# Tuning a minibinder against a Salinimonas DsrE family protein

The target is a DsrE family protein from Salinimonas.

Target sequence: MARILVRFTQSPYQGSKAIDGVDFAMAATNYGHQVSALFEGNAVWMWQDDQHPPEGVKNLRKKLNALALFEVEPCYISRSAMSRLQVDIQSDQCVVIDSPGIVALLKQADHVVTF

Starting binder: PTEEEEEEEEMIFLAKRVKVIRSFAKRMKARLLDNTFPFKLKDQDKVIKLIDELLDLVDEFDPDEMDLKEQRKAMKKIQKQLKKLFKKILKSVN

A model of the two together, with the target as the first chain:
């Protein structure tokens, strides 16, 4: 069993990286890996309600609801990124984390995979 | 919940798991082929081969034609292949 931290850094809908990362995280839990997620930088926008995805693109906010179903937890969201971008994320699924906490997460993980 | 209700819920969840695995496998293969995967793999050809083998196993999963016992057996094969794939991917992350 490995502890995998999937780190999201990109704005939603800017290419496929956010979707790729969510699928990666959910696939990784299938075989006894402990998978958690960290949303920092522009990726904090992924948790915003009332998203308006581009034509033909699935709603990423709805896809994030599946993370808990597949036991991708905790989902950490950067306090400093939210403050800088003036984003107010209110979800039971998210754990707000400060910079020292992020450093601890990176040190504790067996693997960090950034999308 | 009754035993029959528990088994039905398990079959629904297994089908959802396979759907997620299929989406992941197809997306990762596409990102490797167009060179947009977020990190460089030590042996991309081997990873693509493992993904293709995974997709073959996923294509054999047919919830409309399989009972729960058959679905569990097929899922174990898929899980074993996923373990091989992730072991190979994660060696490249460092």

Every structure and every change in binding described here comes from computer prediction, with nothing measured at the bench.

## Hydrophobic side chains on helices 3 and 1

In the F86L/N94L mutant, the binder's predicted hold on the target is far weaker than in the starting design. Binder F86, on helix 3, lays its ring against target F24, A27 and A28, while N94, at the end of the chain, only grazes target D110 and H111. With both swaps, the model cannot place the binder reliably. Losing the ring is the likelier cause, since small alanines leave room for a broad side chain, but the pair doesn't isolate it.

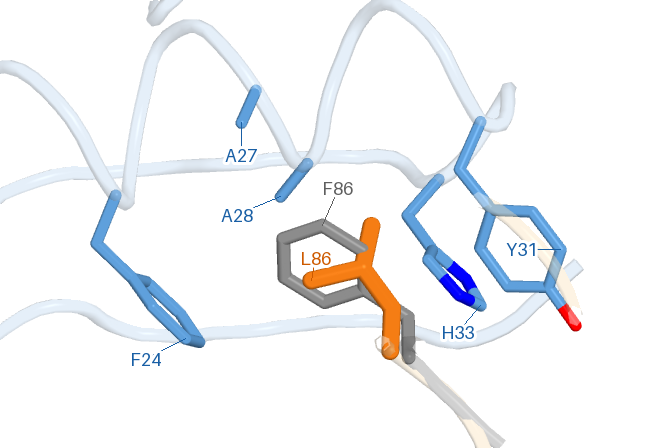
F86L beside target F24, A27, A28 and Y31, with the old side chain gray, the new one orange and target residues blue. Dashes in these pictures mark polar contacts in a single prediction; the description keeps to bonds found in a majority of the models.

Should I78L and L90V be made, recognition of the target is expected to deteriorate sharply. Both sit on helix 3, where I78 has no lasting contact with the target and L90 rests on the target's strand residues I4 and H111. The mutant has no trustworthy pose. My guess is that valine, shorter than leucine and less comfortable in a helix, fails to reach those strands.

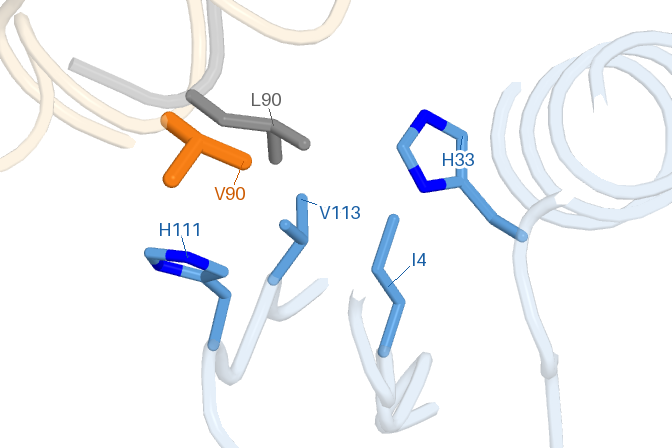
L90V with target I4, H33, H111 and V113.

The binder bearing L82F is predicted to stick less well than the current lead, which is still the starting design. L82, on helix 3, lies against target N30 and Y31. The mutant's placement is uncertain, so I can only infer that a rigid ring is an awkward fit there.

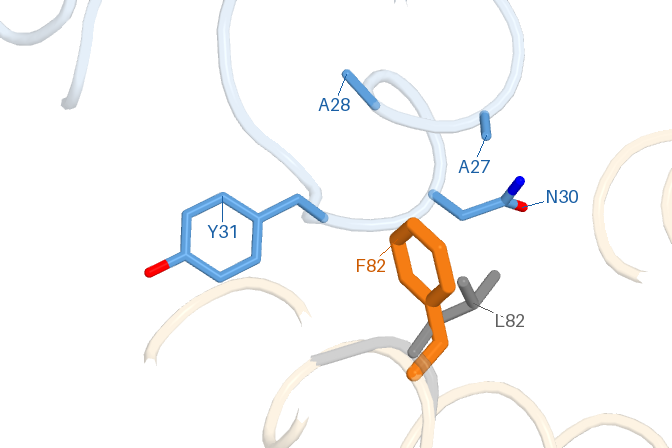
L82F near target A27, A28, N30 and Y31.

The model says F24L plus L82T greatly weakens the interface. The binder's own F24, on helix 1, covers target D23, F24 and A27, and binder L82 meets N30 and Y31 farther along the same target helix. No dependable complex emerges after the swaps. Both remove nonpolar surface facing that helix, so either could be responsible.

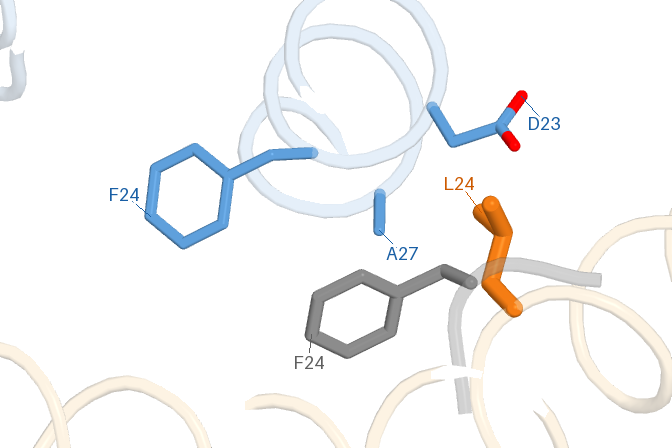
The binder's F24L swap opposite target D23, F24 and A27.

In the F86I/L90Y mutant, the computed grip on the target is much weaker. Isoleucine replaces the flat ring that lies on target F24, A27 and A28, while tyrosine brings bulk and a hydroxyl to the spot by target I4 and H111. Without a reliable pose, the contacts can't apportion the blame. The starting design remains the current lead.

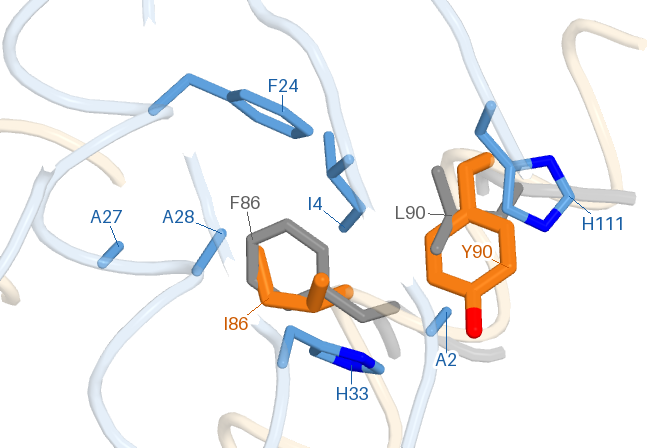
F86I and L90Y among target I4, F24, A27, A28 and H111.

## The helices and the loop around position 38

With R17Q and I78R, recognition of the target is predicted to improve. On helix 1, R17 leans on target F70, whereas Q17 sits against target N30 and hydrogen bonds to it. Two amides pair naturally, each having a donor and an acceptor. Position 78 on helix 3 makes no consistent target contact as either residue, though arginine may suit an exposed site better. The new bond is a plausible explanation, but neither swap is tested alone. Both go into the current lead.

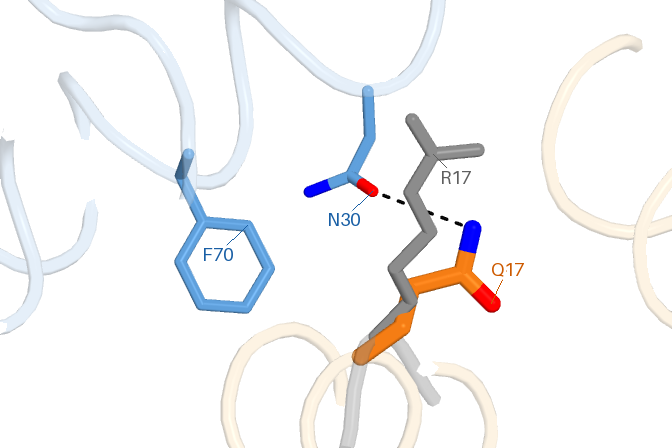
R17Q with target N30 and F70.

The binder carrying F86W and L90N is modelled as sticking far worse than the current lead. Tryptophan enlarges the ring facing target F24, A27 and A28, and asparagine puts a short polar group where leucine meets target I4 and H111. The model finds no convincing way to seat this mutant. Crowding at 86 and lost hydrophobic contact at 90 are both reasonable suspects.

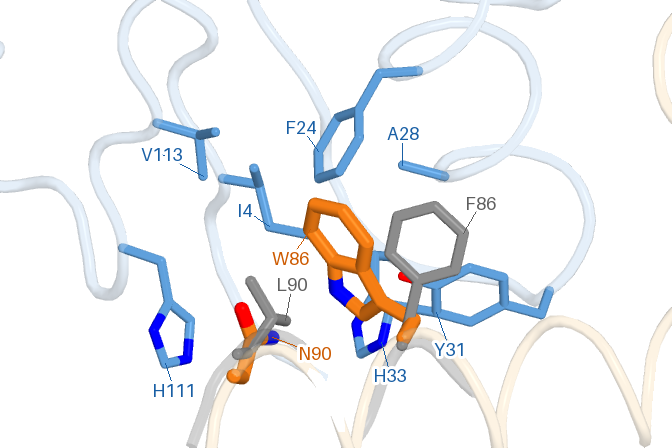
F86W and L90N, laid onto the earlier design's pose, near target I4, F24, A28 and H111.

According to the model, P38A greatly strengthens the interface. This loop residue touches target F115 as either proline or alanine, but after the swap its binder neighbor F37 reaches F115 too. Proline restricts the backbone, so removing it probably lets the loop settle with the ring of F37 against the target. A swap can thus pay off through the residue next door. A38 joins the current lead.

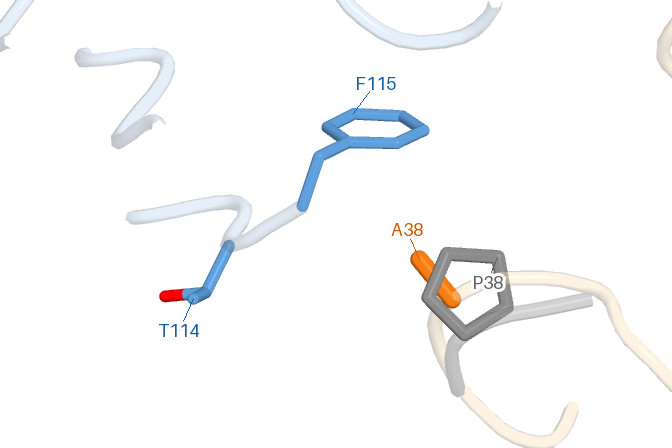
P38A beside target T114 and F115.

## Around the target's D20-to-Y31 helix

In the K16L/R27L mutant, the binder's modelled hold is far weaker. Both swaps remove a positive charge from helix 1. K16 only brushes target L69 and F70, and L16 has no persistent contact. R27 lies along target I19 and forms salt bridges with D20 and D23, while L27 scarcely reaches D20. Binder R31 picks up a salt bridge to target D20, evidently not enough to compensate. Leucine has no charge to offer this acidic patch, which makes position 27 the likelier culprit.

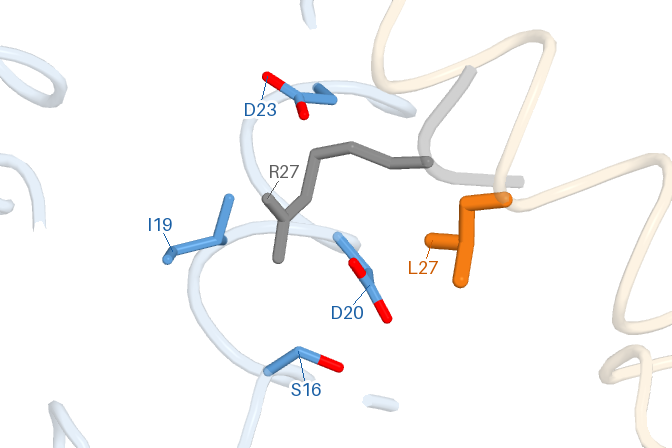
R27L facing target S16, I19, D20 and D23.

Should L82H and K83L be made, predicted recognition falls off steeply. In the current lead, these helix 3 residues touch target N30 and Y31 respectively. H82 contacts target A27 and N30 and hydrogen bonds to the backbone of A27, while L83 ends up on N30 instead of Y31. The new bond may not repay the cost of burying a polar ring, or the lysine's contact with Y31 may matter.

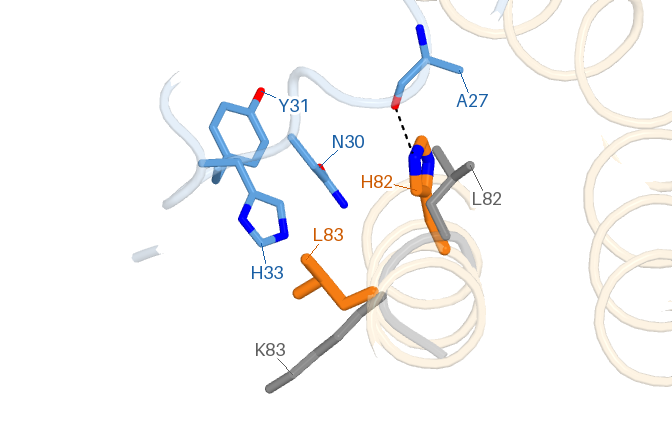
L82H and K83L with target A27, N30, Y31 and H33.

The binder bearing R31H is expected to stick about as well as the current lead. R31, on helix 1, rests against target D20, and H31 touches and hydrogen bonds to both S16 and D20 of the target. Meanwhile, binder F37 loses its contact with target F24. The gains and the loss may cancel, or the bonds may be worth little because water already satisfies these groups. The swap isn't kept.

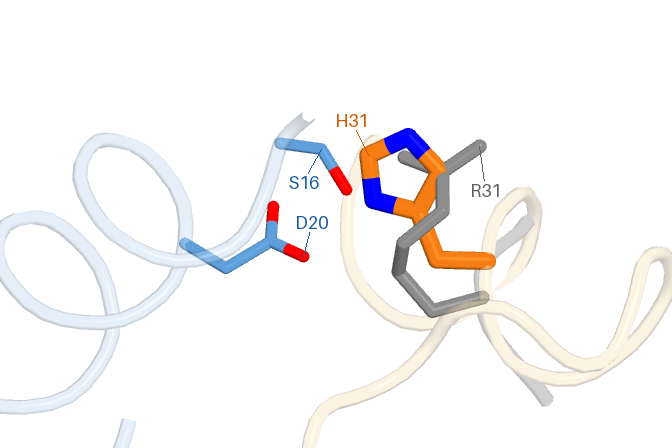
R31H next to target S16 and D20.

The model says F39W weakens the interface badly. In the loop, F39 sits on target V113, and the larger W39 spreads over target F24, V113 and F115. Elsewhere, binder Q17 loses a contact it has with target F70 in the current lead, and binder F37 comes off target F24. The bulky indole may be nudging the rest of the binder out of place, so more local contact needn't mean a better fit.

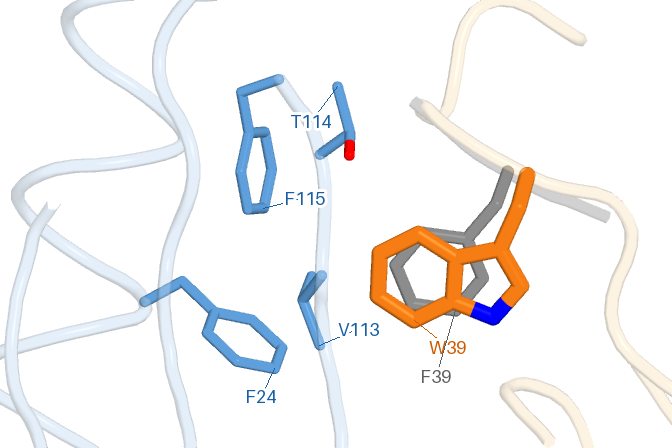
F39W against target F24, V113, T114 and F115.

In the R27T mutant, the predicted hold on the target is weaker. Threonine only skims target D20 and D23, giving up the arginine's salt bridges and its contact with target I19. Binder R31 again forms a salt bridge with target D20, and also hydrogen bonds to S16, without making up the loss. This single swap supports the idea that position 27 needs a long, positively charged side chain.

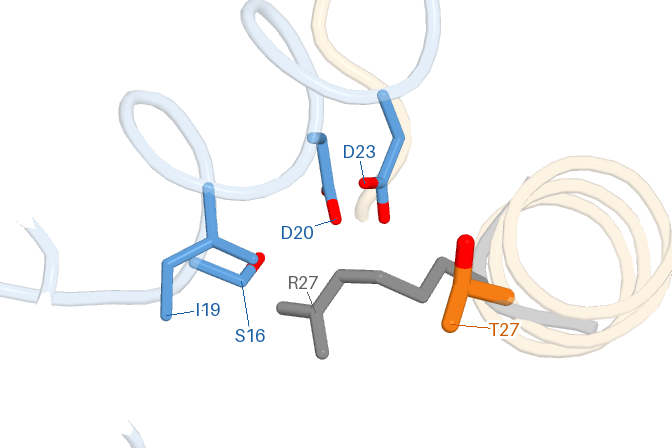
R27T with target S16, I19, D20 and D23.

If I21D is made, computed recognition stays about the same. I21, on helix 1, makes glancing contact with target N30. D21 hydrogen bonds to that residue, but binder Q17 gives up its own bond to it. It looks as though N30 simply changes partners, and the current lead keeps I21.

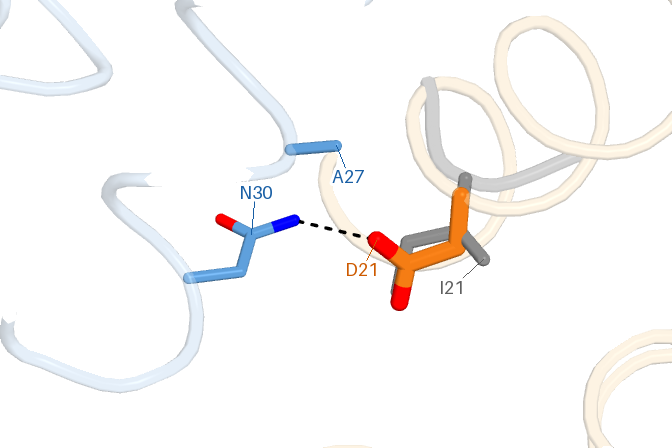
I21D near target A27 and N30.

## Helix 3 from position 79 to 90

The binder with Q79R and L90F is predicted to stick better than the current lead. Q79 hydrogen bonds to the backbone of target N30, while R79 both bonds to N30 and lies against it. F90 keeps the leucine's contacts with target I4 and H111 and extends to F24, Y31 and V113. In the binder's loops, F39 gains target F24 and F115, and V93 lets go of target V113.

The phenyl ring seems to fill a largely nonpolar space between the target's helix and strands, although R79 may share the credit. Both swaps are carried forward.

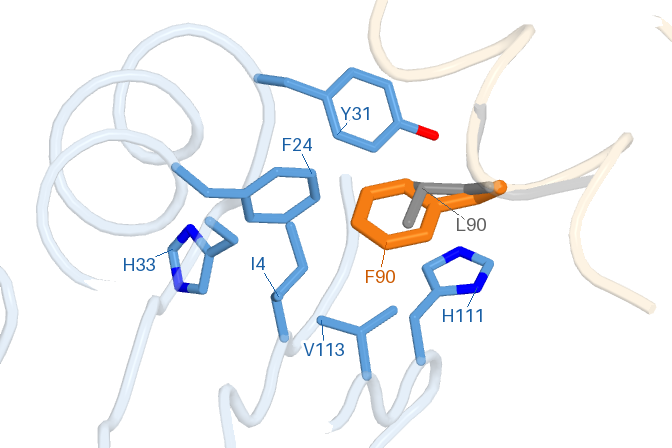
L90F among target I4, F24, Y31, H111 and V113.

By the model's account, I89G severely weakens the interface. I89 rests on target F24, whereas the mutant docks differently, leaving G89 in faint contact with target L69 and F70. Glycine removes the hydrophobic side chain and tends to loosen a helix, and either effect could unseat the binder.

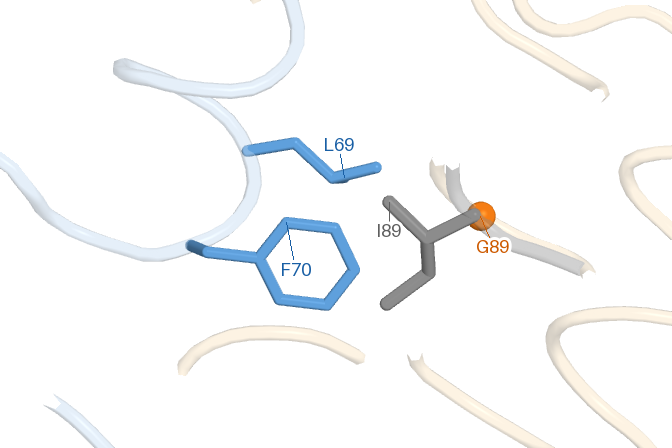
I89G near target L69 and F70, with the old binder laid onto the new pose.

In the F86D/F90Y mutant, the binder's hold is predicted to be far weaker. In the current lead, F86 covers target F24, A27, A28 and Y31, and F90 spans from that helix to the strands. The mutant yields no credible pose. Burying aspartate's charge on a nonpolar surface should be costly, and the tyrosine hydroxyl may lack a partner, but the two effects can't be separated.

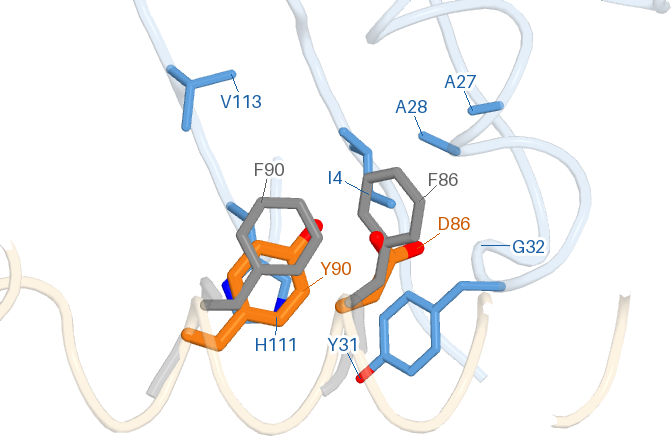
F86D and F90Y, laid onto the earlier design's pose, with target I4, A27, A28, Y31 and H111.

Should F86I be made alone, recognition is expected to deteriorate drastically. With the ring gone from target F24, A27, A28 and Y31, the model can no longer position the binder with confidence. Here the loss belongs to position 86 alone. Isoleucine is hydrophobic too, so the site apparently depends on phenylalanine's reach and flat shape.

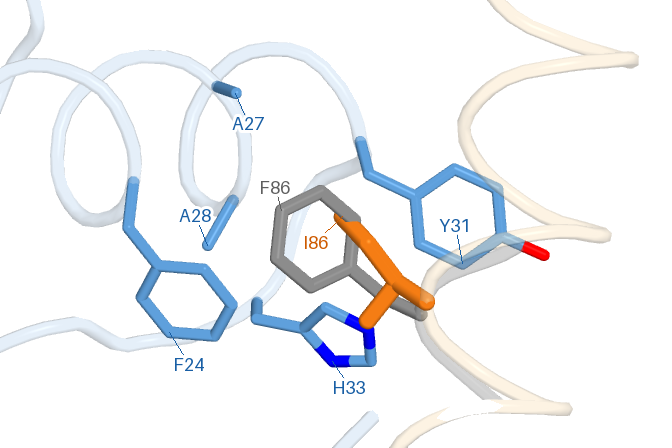
F86I beside target F24, A27, A28 and Y31.

## The whole interface

The best design overall carries R17Q, P38A, I78R, Q79R and L90F. It is predicted to bind far better than the starting design, and its interface is modelled with confidence.

Final binder: PTEEEEEEEEMIFLAKQVKVIRSFAKRMKARLLDNTFAFKLKDQDKVIKLIDELLDLVDEFDPDEMDLKEQRKAMKKRRKQLKKLFKKIFKSVN

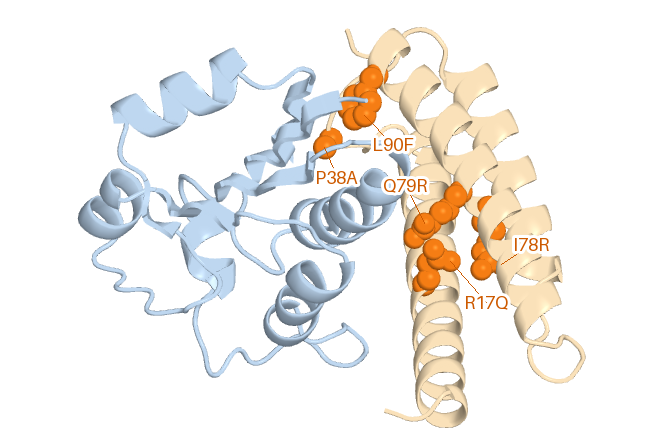
The final complex, with the target pale blue, the binder pale orange and side chains that differ from the start as orange spheres.

The predictions favor a binder whose helix 3 presents a closely fitted hydrophobic face. That means phenylalanine at 86 over target F24, A27, A28 and Y31, isoleucine at 89 on target F24, and leucine at 82 beside target N30. Phenylalanine at 90, reaching the target's strands, is favored in combination with arginine at 79. In the loop, alanine at 38 is preferred to proline, with F37 and F39 gathered around target F24 and F115.

On helix 1, the predictions favor arginine at 27 for the acidic patch at target D20 and D23. Binder F24 stays against the target helix, though it is only tested in a pair, and the untested F13 and V20 cover the patch around target F70. Glutamine at 17 is favored together with arginine at 78, while 21 and 31 each tolerate a hydrogen-bonding replacement without clear gain.

The swaps to avoid are those that remove the ring at 86, enlarge it at 39, put a ring at 82, place glycine at 89 or strip the charge from 27. Judge any new contact or hydrogen bond by what it displaces elsewhere, because in these predictions a local gain often brings no overall improvement.